# Designing a minibinder against a bacterial ATP-binding protein

Target, a bacterial ATP-binding protein (possibly a single domain): MSGRPNPRHNITFCGFHATGKSSTAQVVARRMRRQLADFHDEVERRSRLNLYTIARIGRKPEQEDVETKLLADLSYRRETVVALDCASDNYLEAVESLGEVSYVVMLDPPFDAIWQRLEADRRYAALLSRHGRTGLYGMWKQSSASRQHADLLLTDPRLSILDAARLVLHCFFT

Starting minibinder: SIVEELLKEMNASFSPEQIEEQEKLSKEYGLDEEQIERTLRFLVSYIRENGGKSDAFFSVFIKR

Modelled complex:
Amino acid sequence: MSGRPNPRHNITFCGFHATGKSSTAQVVARRMRRQLADFHDEVERRSRLNLYTIARIGRKPEQEDVETKLLADLSYRRETVVALDCASDNYLEAVESLGEVSYVVMLDPPFDAIWQRLEADRRYAALLSRHGRTGLYGMWKQSSASRQHADLLLTDPRLSILDAARLVLHCFFT
Amino acid sequence: SIVEELLKEMNASFSPEQIEEQEKLSKEYGLDEEQIERTLRFLVSYIRENGGKSDAFFSVFIKR
């Protein structure tokens, strides 16, 4: 091992709901010709192998186990772009842990911009109904602790997905 | 110093108020002097490549 530490085996995207982290990660992975590991999609896919248990008890003990195993798996990967899910119970642990093997990019626009995006997208209707603006603000503040692990912060709410991806690639390779 | 030279180059493109705000945000996000220099070097290069203008000025903070 040379005297130059390089945690850039992977790129890990973090940030709150509606920040564009999943879409930006998709573009970056495609342009780098790297694998994409979307944490939410991977958990959902792996949990389907155990749908009987999940449906029967209504609680998701198997989902938590799947999340823990997925995080361990991701920590051994290389040349992977990861999009984390801020709704995961392990989110802050995942950001810290994957930061040991990733360049960490946080999409961190102001909460008012996040709120506008949440309101405008009907995919979030259940989330909005469940928590309300005050509840989501509190969740956003809690998830902001991931900022301390970010190597690159992107904070302008006006950045398009393509512009964000271009900035990430430019920063990663320079 | 290099930081002073970079700030002067950015002054030609941005107001003193804009530069002060960028420095404030950098400190708010916890960047030390080396990280601020890294961010400023990126911004100068990126703005130059994009015709002397870019919205990236308040968007990008490089810690590593």

All structures here were computed, so every effect on binding is a prediction rather than a measurement.

## Helix 4 and the adjoining strand

The first variant, F57Y in the binder's helix 4, decreased predicted affinity. Phe57 had made no consistent contact with the target, and tyrosine only grazed the target's Asp156 and Arg158. Nearby, the binder's Val60 lost contact with the target's Leu167. The added hydroxyl apparently found little to do in this setting, and the change was dropped.

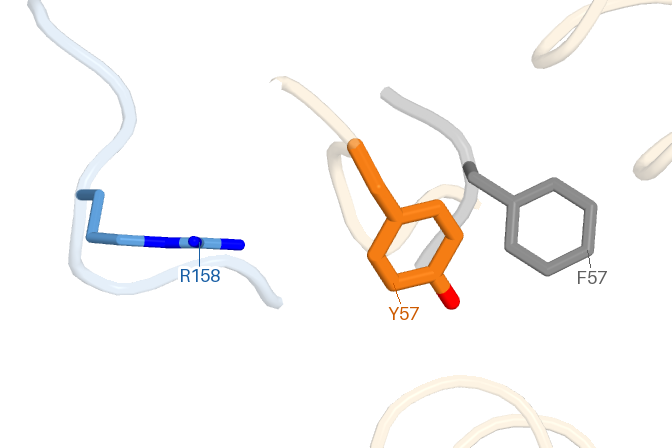
F57Y near the target's Arg158, with the old side chain gray, the new one orange and target residues blue. In every panel, a dashed line is a polar contact in that particular model; only those that persist from model to model count as bonds in the text.

With V60Q, in the binder's strand, predicted affinity decreased sharply. Val60 had rested against the target's Leu167, whereas the glutamine variant could not be placed reliably on the target. A polar amide was probably a poor substitute for a small hydrophobic group that also favors strand geometry.

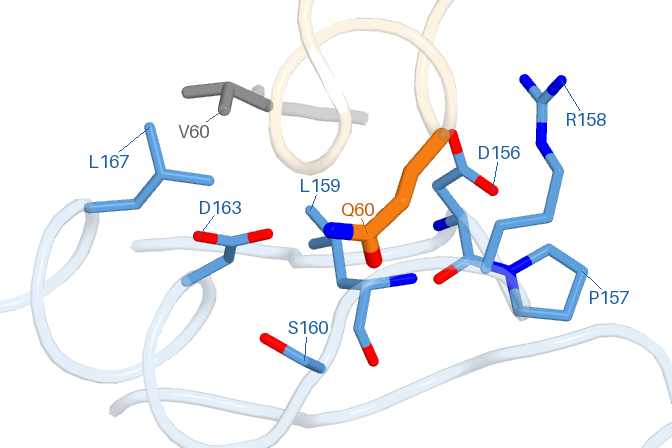
V60Q overlaid on the earlier pose, with the target's Asp156 to Ser160, Asp163 and Leu167.

S59G, at the end of helix 4, increased predicted affinity. Ser59 had touched the target's Asp156 and formed a main-chain hydrogen bond with its Thr155. Glycine kept that bond and added another from its backbone to Thr155, while the binder's Phe57 came to lie against the target's Leu159. Removing the side chain may have let this segment settle more snugly. This variant became the best design so far, and Gly59 was carried forward.

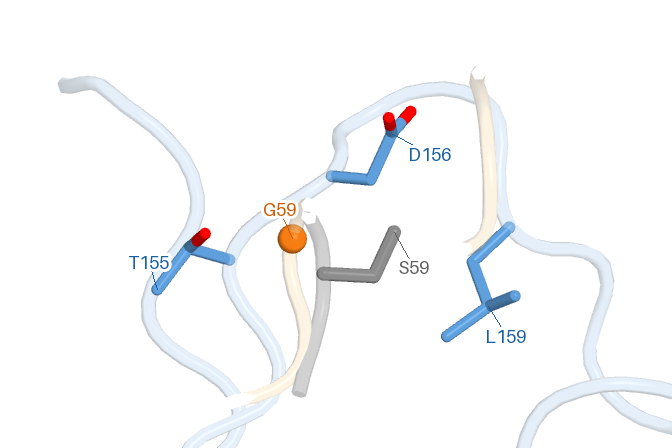
S59G with the target's Thr155, Asp156 and Leu159.

## Helix 3, the strand and the C-terminus

Y46K, in helix 3, left predicted affinity about the same and was not kept. In the Gly59 design, Tyr46 lay against the target's Leu167, while lysine only brushed its His170. A salt bridge appeared elsewhere, between the binder's Glu28 and the target's Arg147, and may have offset the lost packing.

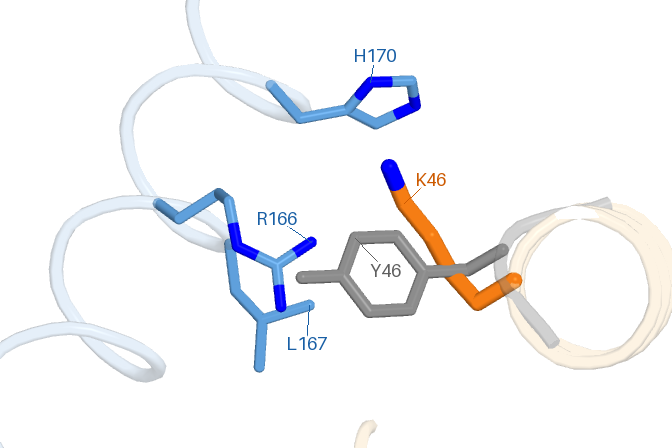
Y46K with the target's Arg166, Leu167 and His170.

Predicted affinity decreased when R64M replaced the binder's last residue. Arg64 had formed a salt bridge and a main-chain hydrogen bond with the target's Asp151. It also touched the target's Pro7, hydrogen-bonded to the backbone of Ser102 and reached Tyr103 through its own backbone. Methionine retained only the packing and main-chain bond at Asp151, suggesting that a long side chain was not enough without arginine's charge and hydrogen-bond donors.

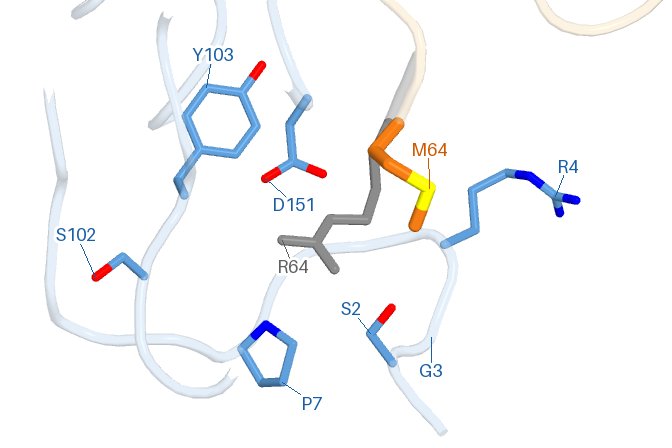
R64M with the target's Pro7, Ser102, Tyr103 and Asp151.

V60I also decreased predicted affinity. In the best design so far, Val60 sat against the target's Leu154, and isoleucine reached both Leu154 and Leu167. The extra hydrophobic contact did not explain the decline. Together with the glutamine result, it hinted at a site closely fitted to valine.

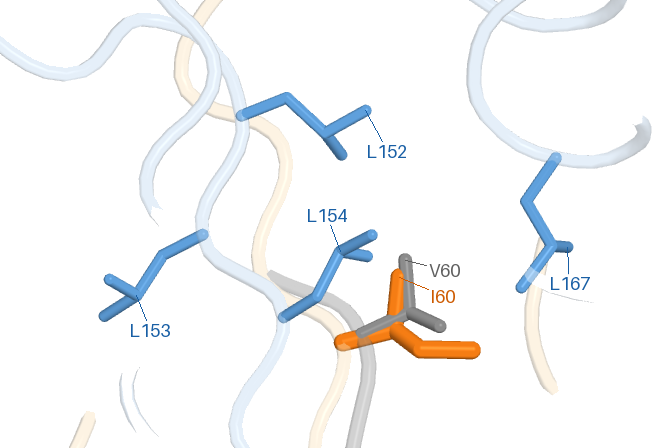
V60I with the target's Leu152, Leu153, Leu154 and Leu167.

At the next strand position, F61Q brought a decrease in predicted affinity. Phe61 had paired its backbone with the target's Leu153 and laid its ring across Leu153 and Thr155. Glutamine preserved the pairing and the Leu153 contact but lost Thr155, and the binder's Ile62 came away from the target's Cys171. New contacts from helix 3 to the target's His170 did not make up the difference. The broad nonpolar ring probably covered the target's strand better.

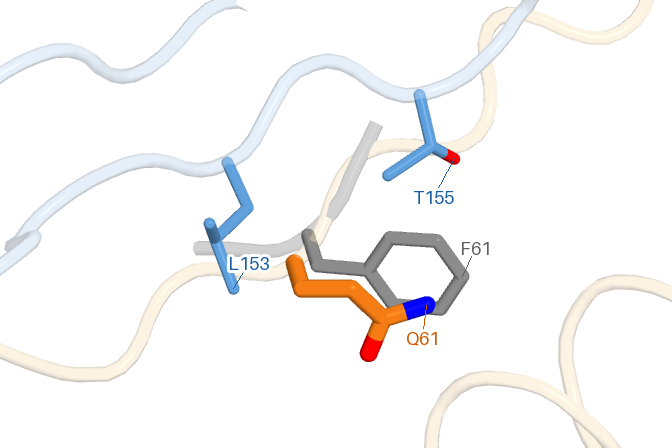
F61Q with the target's Leu153 and Thr155.

## The exposed edge of helix 4

A56I produced no appreciable change in predicted affinity. Ala56 had only skimmed the target's Asp156 and Arg158, and isoleucine was similarly loose beside Asp156, Leu159 and Asp163. The added bulk seemed to find no pocket to fill, and alanine stayed.

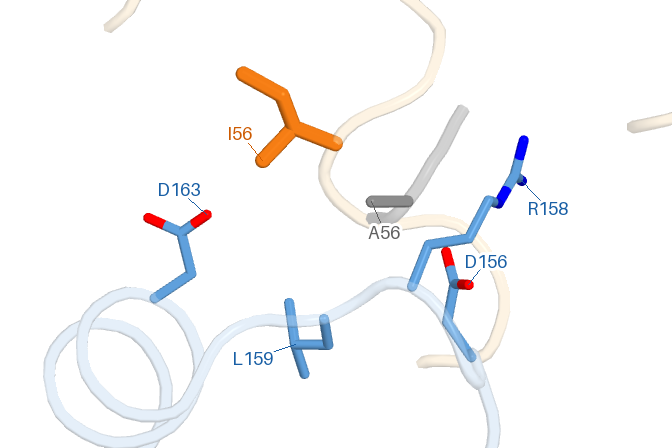
A56I with the target's Asp156, Arg158, Leu159 and Asp163.

Predicted affinity also held steady with D55E, which was not adopted. Asp55 had been in marginal contact with the target's Arg158, and Glu55 formed a hydrogen bond to it through the binder's backbone. The longer acid gained no salt bridge, which may explain why its reach made little difference.

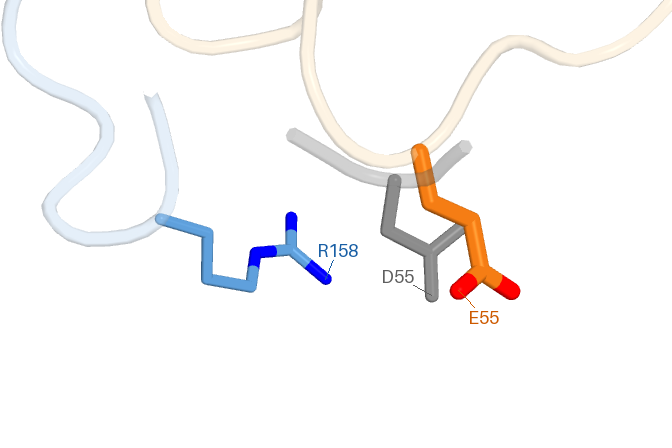
D55E beside the target's Arg158.

## The C-terminal loop and helix 2

The variant R64L decreased predicted affinity. Leucine still touched the target's Asp151 but made none of arginine's polar interactions, and the binder's neighboring Lys63 stopped packing against that aspartate. As with methionine, a nonpolar side chain appeared ill suited to an acidic partner.

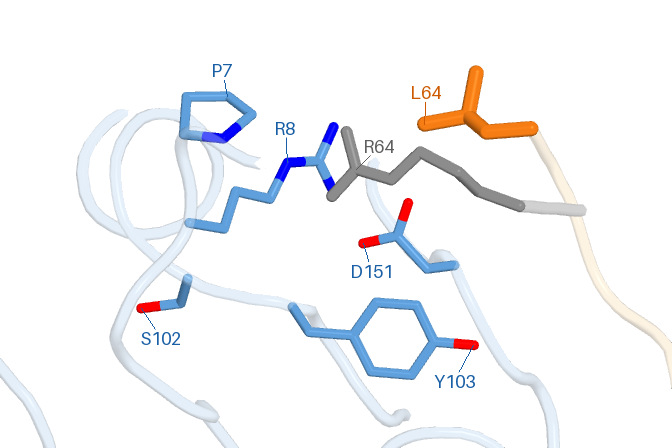
R64L with the target's Pro7, Arg8, Ser102, Tyr103 and Asp151.

Y29D, in helix 2, caused a large decrease in predicted affinity. Tyr29 had nestled against the target's Arg147, Leu153 and Thr155, but with aspartate no dependable bound arrangement emerged. Although an acid might seem a natural partner for Arg147, this change probably removed a broad packing surface and put a charge beside the hydrophobic Leu153.

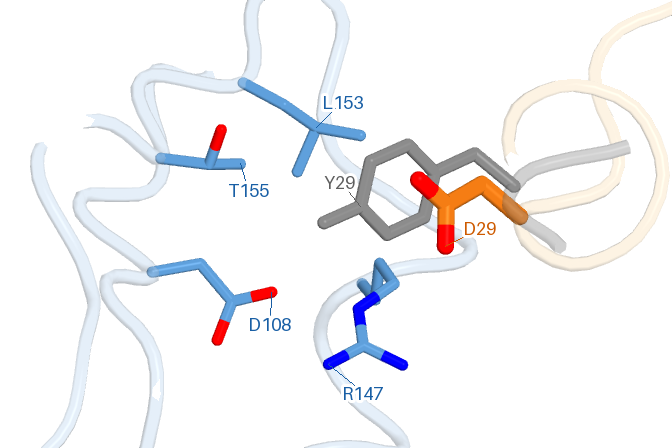
Y29D overlaid on the earlier pose, with the target's Asp108, Arg147, Leu153 and Thr155.

Predicted affinity decreased with R64W. Tryptophan lay against the target's Arg4 and Asp151, but the salt bridge and hydrogen bonds made by Arg64 disappeared. A large aromatic surface seemed unable to replace them.

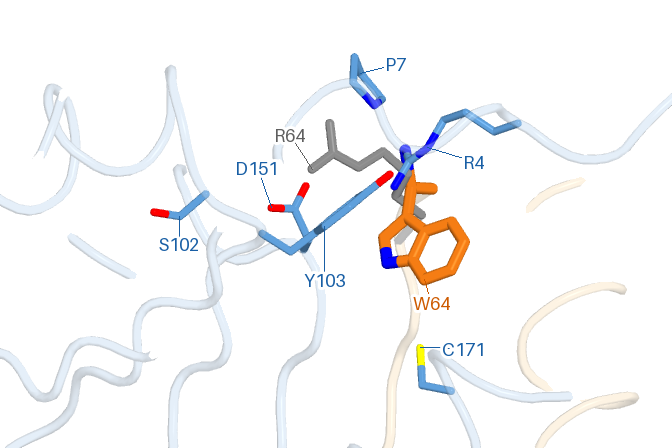
R64W with the target's Arg4, Pro7, Ser102, Tyr103 and Asp151.

After K63Q, predicted affinity was essentially unchanged. Lys63 had touched the target's Asp151 and paired with its backbone. Glutamine kept the pairing, touched the target's Leu153 and hydrogen-bonded to the backbones of Arg147 and Ala150, while the binder's Ile62 and Arg64 lost some contacts. Gains and losses may have balanced, and a positive charge seemed dispensable here. Lysine was retained.

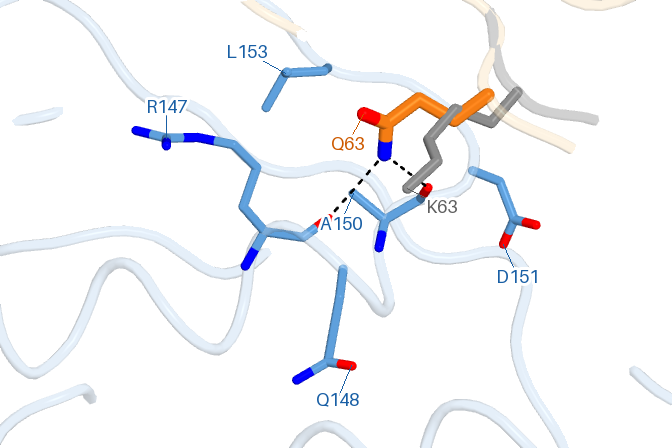
K63Q with the target's Arg147, Gln148, Ala150, Asp151 and Leu153.

R64Y gave a decrease in predicted affinity. Tyrosine merely leaned on the target's Asp151, and its hydroxyl restored none of the lost polar bonds. Methionine, leucine, tryptophan and tyrosine had all given up the salt bridge and the links to the target's Pro7, Ser102 and Tyr103, so this network was the likely reason arginine fared better.

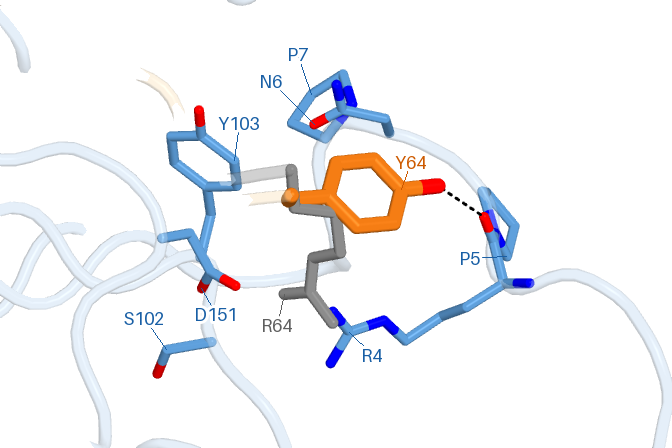
R64Y with the target's Arg4 to Pro7, Ser102, Tyr103 and Asp151.

## The helices and strand along the target's C-terminal region

With G59I, predicted affinity decreased steeply. Isoleucine preserved glycine's backbone hydrogen bonds to the target's Thr155, so those bonds could not account for the difference. However, the binder's Phe57 lost the target's Leu159, and Arg64 lost Pro7 and its main-chain bond with Asp151. Since serine had also been less favorable than glycine, a side chain here probably disturbed how the binder sat.

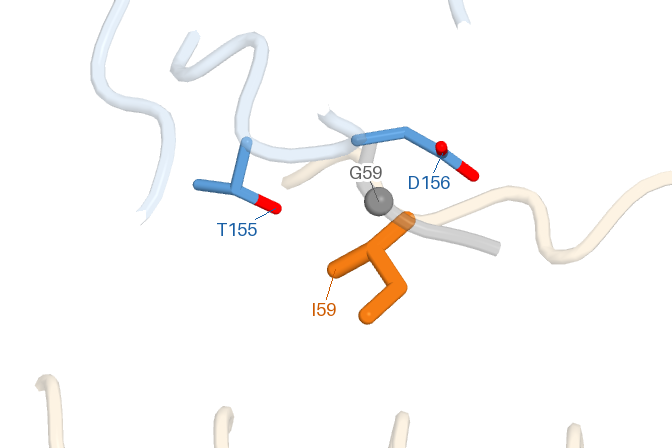
G59I with the target's Thr155 and Asp156.

Y29V decreased predicted affinity. Valine remained against the target's Leu153 but no longer reached Arg147 or Thr155. The penalty was milder than for aspartate, which suggested that hydrophobicity preserved part of the interaction while full coverage needed a larger side chain.

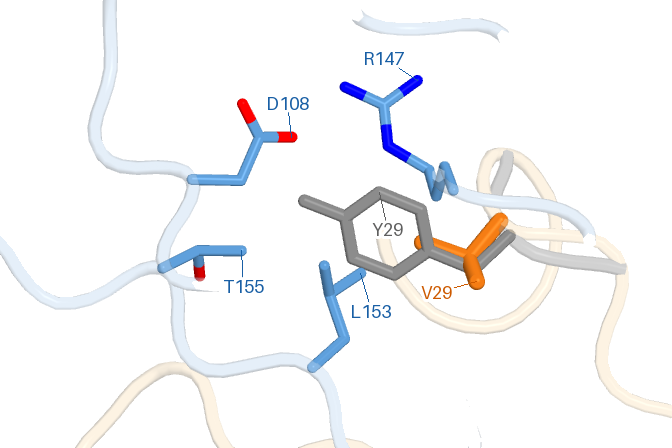
Y29V with the target's Asp108, Arg147, Leu153 and Thr155.

F57Y, now made in the Gly59 design, increased predicted affinity substantially. Here Phe57 already lay against the target's Leu159, Asp163 and Leu167, and tyrosine kept both leucine contacts. Polar interactions appeared elsewhere: a salt bridge from the binder's Glu28 to the target's Arg147, and hydrogen bonds from Tyr29 to Asp108 and from Tyr46 to Arg166. Tyr57 made no hydrogen bond to the target itself, so its benefit may have been indirect.

The same change had been unfavorable alongside Ser59. Glycine had presumably brought the ring into a position where tyrosine could help, showing why a rejected change can be worth revisiting. This variant became the best design so far, carrying both changes forward.

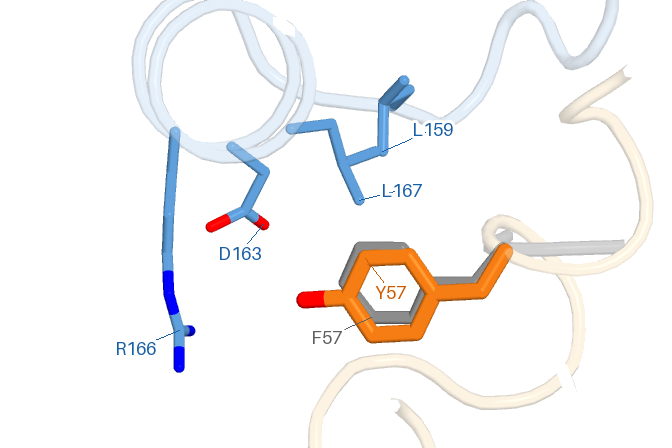
F57Y with the target's Leu159, Asp163, Arg166 and Leu167.

Y46F led to a large decrease in predicted affinity. Tyr46 now hydrogen-bonded to the target's Arg166 while resting on Leu167 and His170. Phenylalanine touched all of these but lacked the hydroxyl for the bond, and the links from the binder's Glu28 to Arg147 and Tyr29 to Asp108 also vanished. The hydroxyl therefore seemed important in this design. Lysine had been tolerated earlier, but in a design where Tyr46 was not making that bond.

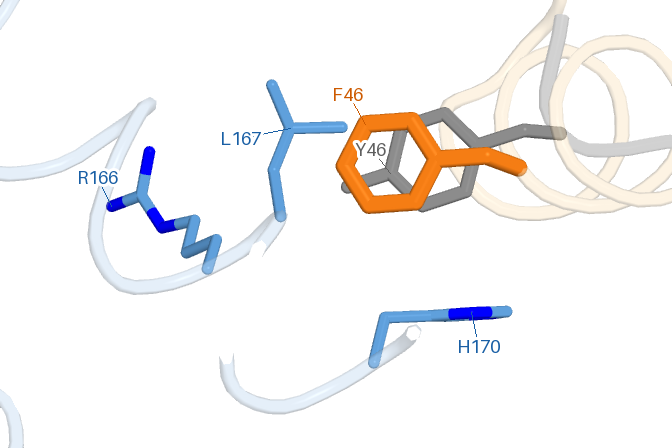
Y46F with the target's Arg166, Leu167 and His170.

Predicted affinity decreased markedly with I62V, in the strand. Ile62 had reached the target's Cys171, whereas valine, shorter by one carbon, only grazed Tyr103, Asp151 and Leu152. The binder's Glu28, Tyr29 and Asn50 also lost their polar links to the target's Arg147, Asp108 and Arg166, respectively. A small gap in the packing may thus have loosened a much wider area, and isoleucine was kept.

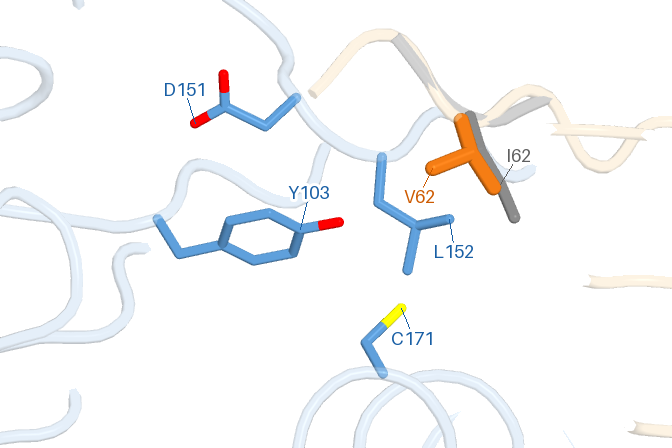
I62V with the target's Tyr103, Asp151, Leu152 and Cys171.

## What this target wants from a binder

The best design overall carried F57Y/S59G. Its interface was modeled with confidence, and its predicted affinity was far higher than that of the starting design.

Final minibinder: SIVEELLKEMNASFSPEQIEEQEKLSKEYGLDEEQIERTLRFLVSYIRENGGKSDAYFGVFIKR

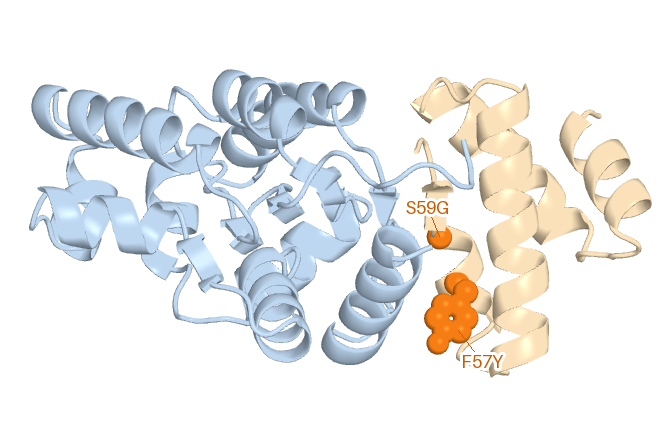
The final complex, with the target pale blue, the binder pale orange and the changed side chains shown as orange spheres.

The predictions favored a binder whose backbone paired with the target at Asp151, Leu153 and Thr155, through binder positions 59, 61, 63 and 64. Along this stretch they preferred glycine at 59 and closely fitted hydrophobic side chains: Val60 against the target's Leu154 and Leu167, Phe61 over Leu153 and Thr155, and Ile62 against Cys171. Arginine was favored at 64, opposite the target's Asp151.

Aromatic residues on the binder's helices supplied much of the remaining interface. Tyr29 covered the target's Arg147, Leu153 and Thr155, Tyr46 offered its hydroxyl to Arg166, and Tyr57 lay on Leu159 and Leu167, helping only in the presence of Gly59. The binder's Phe42 rested on Leu167, His170 and Cys171 but was never varied. Positions 55, 56 and 63 each tolerated the one change tried.

The predictions argued against a side chain at 59, glutamine at 60 or 61, a small or acidic residue at 29, an uncharged residue at 64, and removing the Tyr46 hydroxyl once it engaged the target's Arg166. Even a single carbon added at 60 or removed at 62 decreased predicted affinity, so the modeled interface favored the right shape as well as the right chemistry.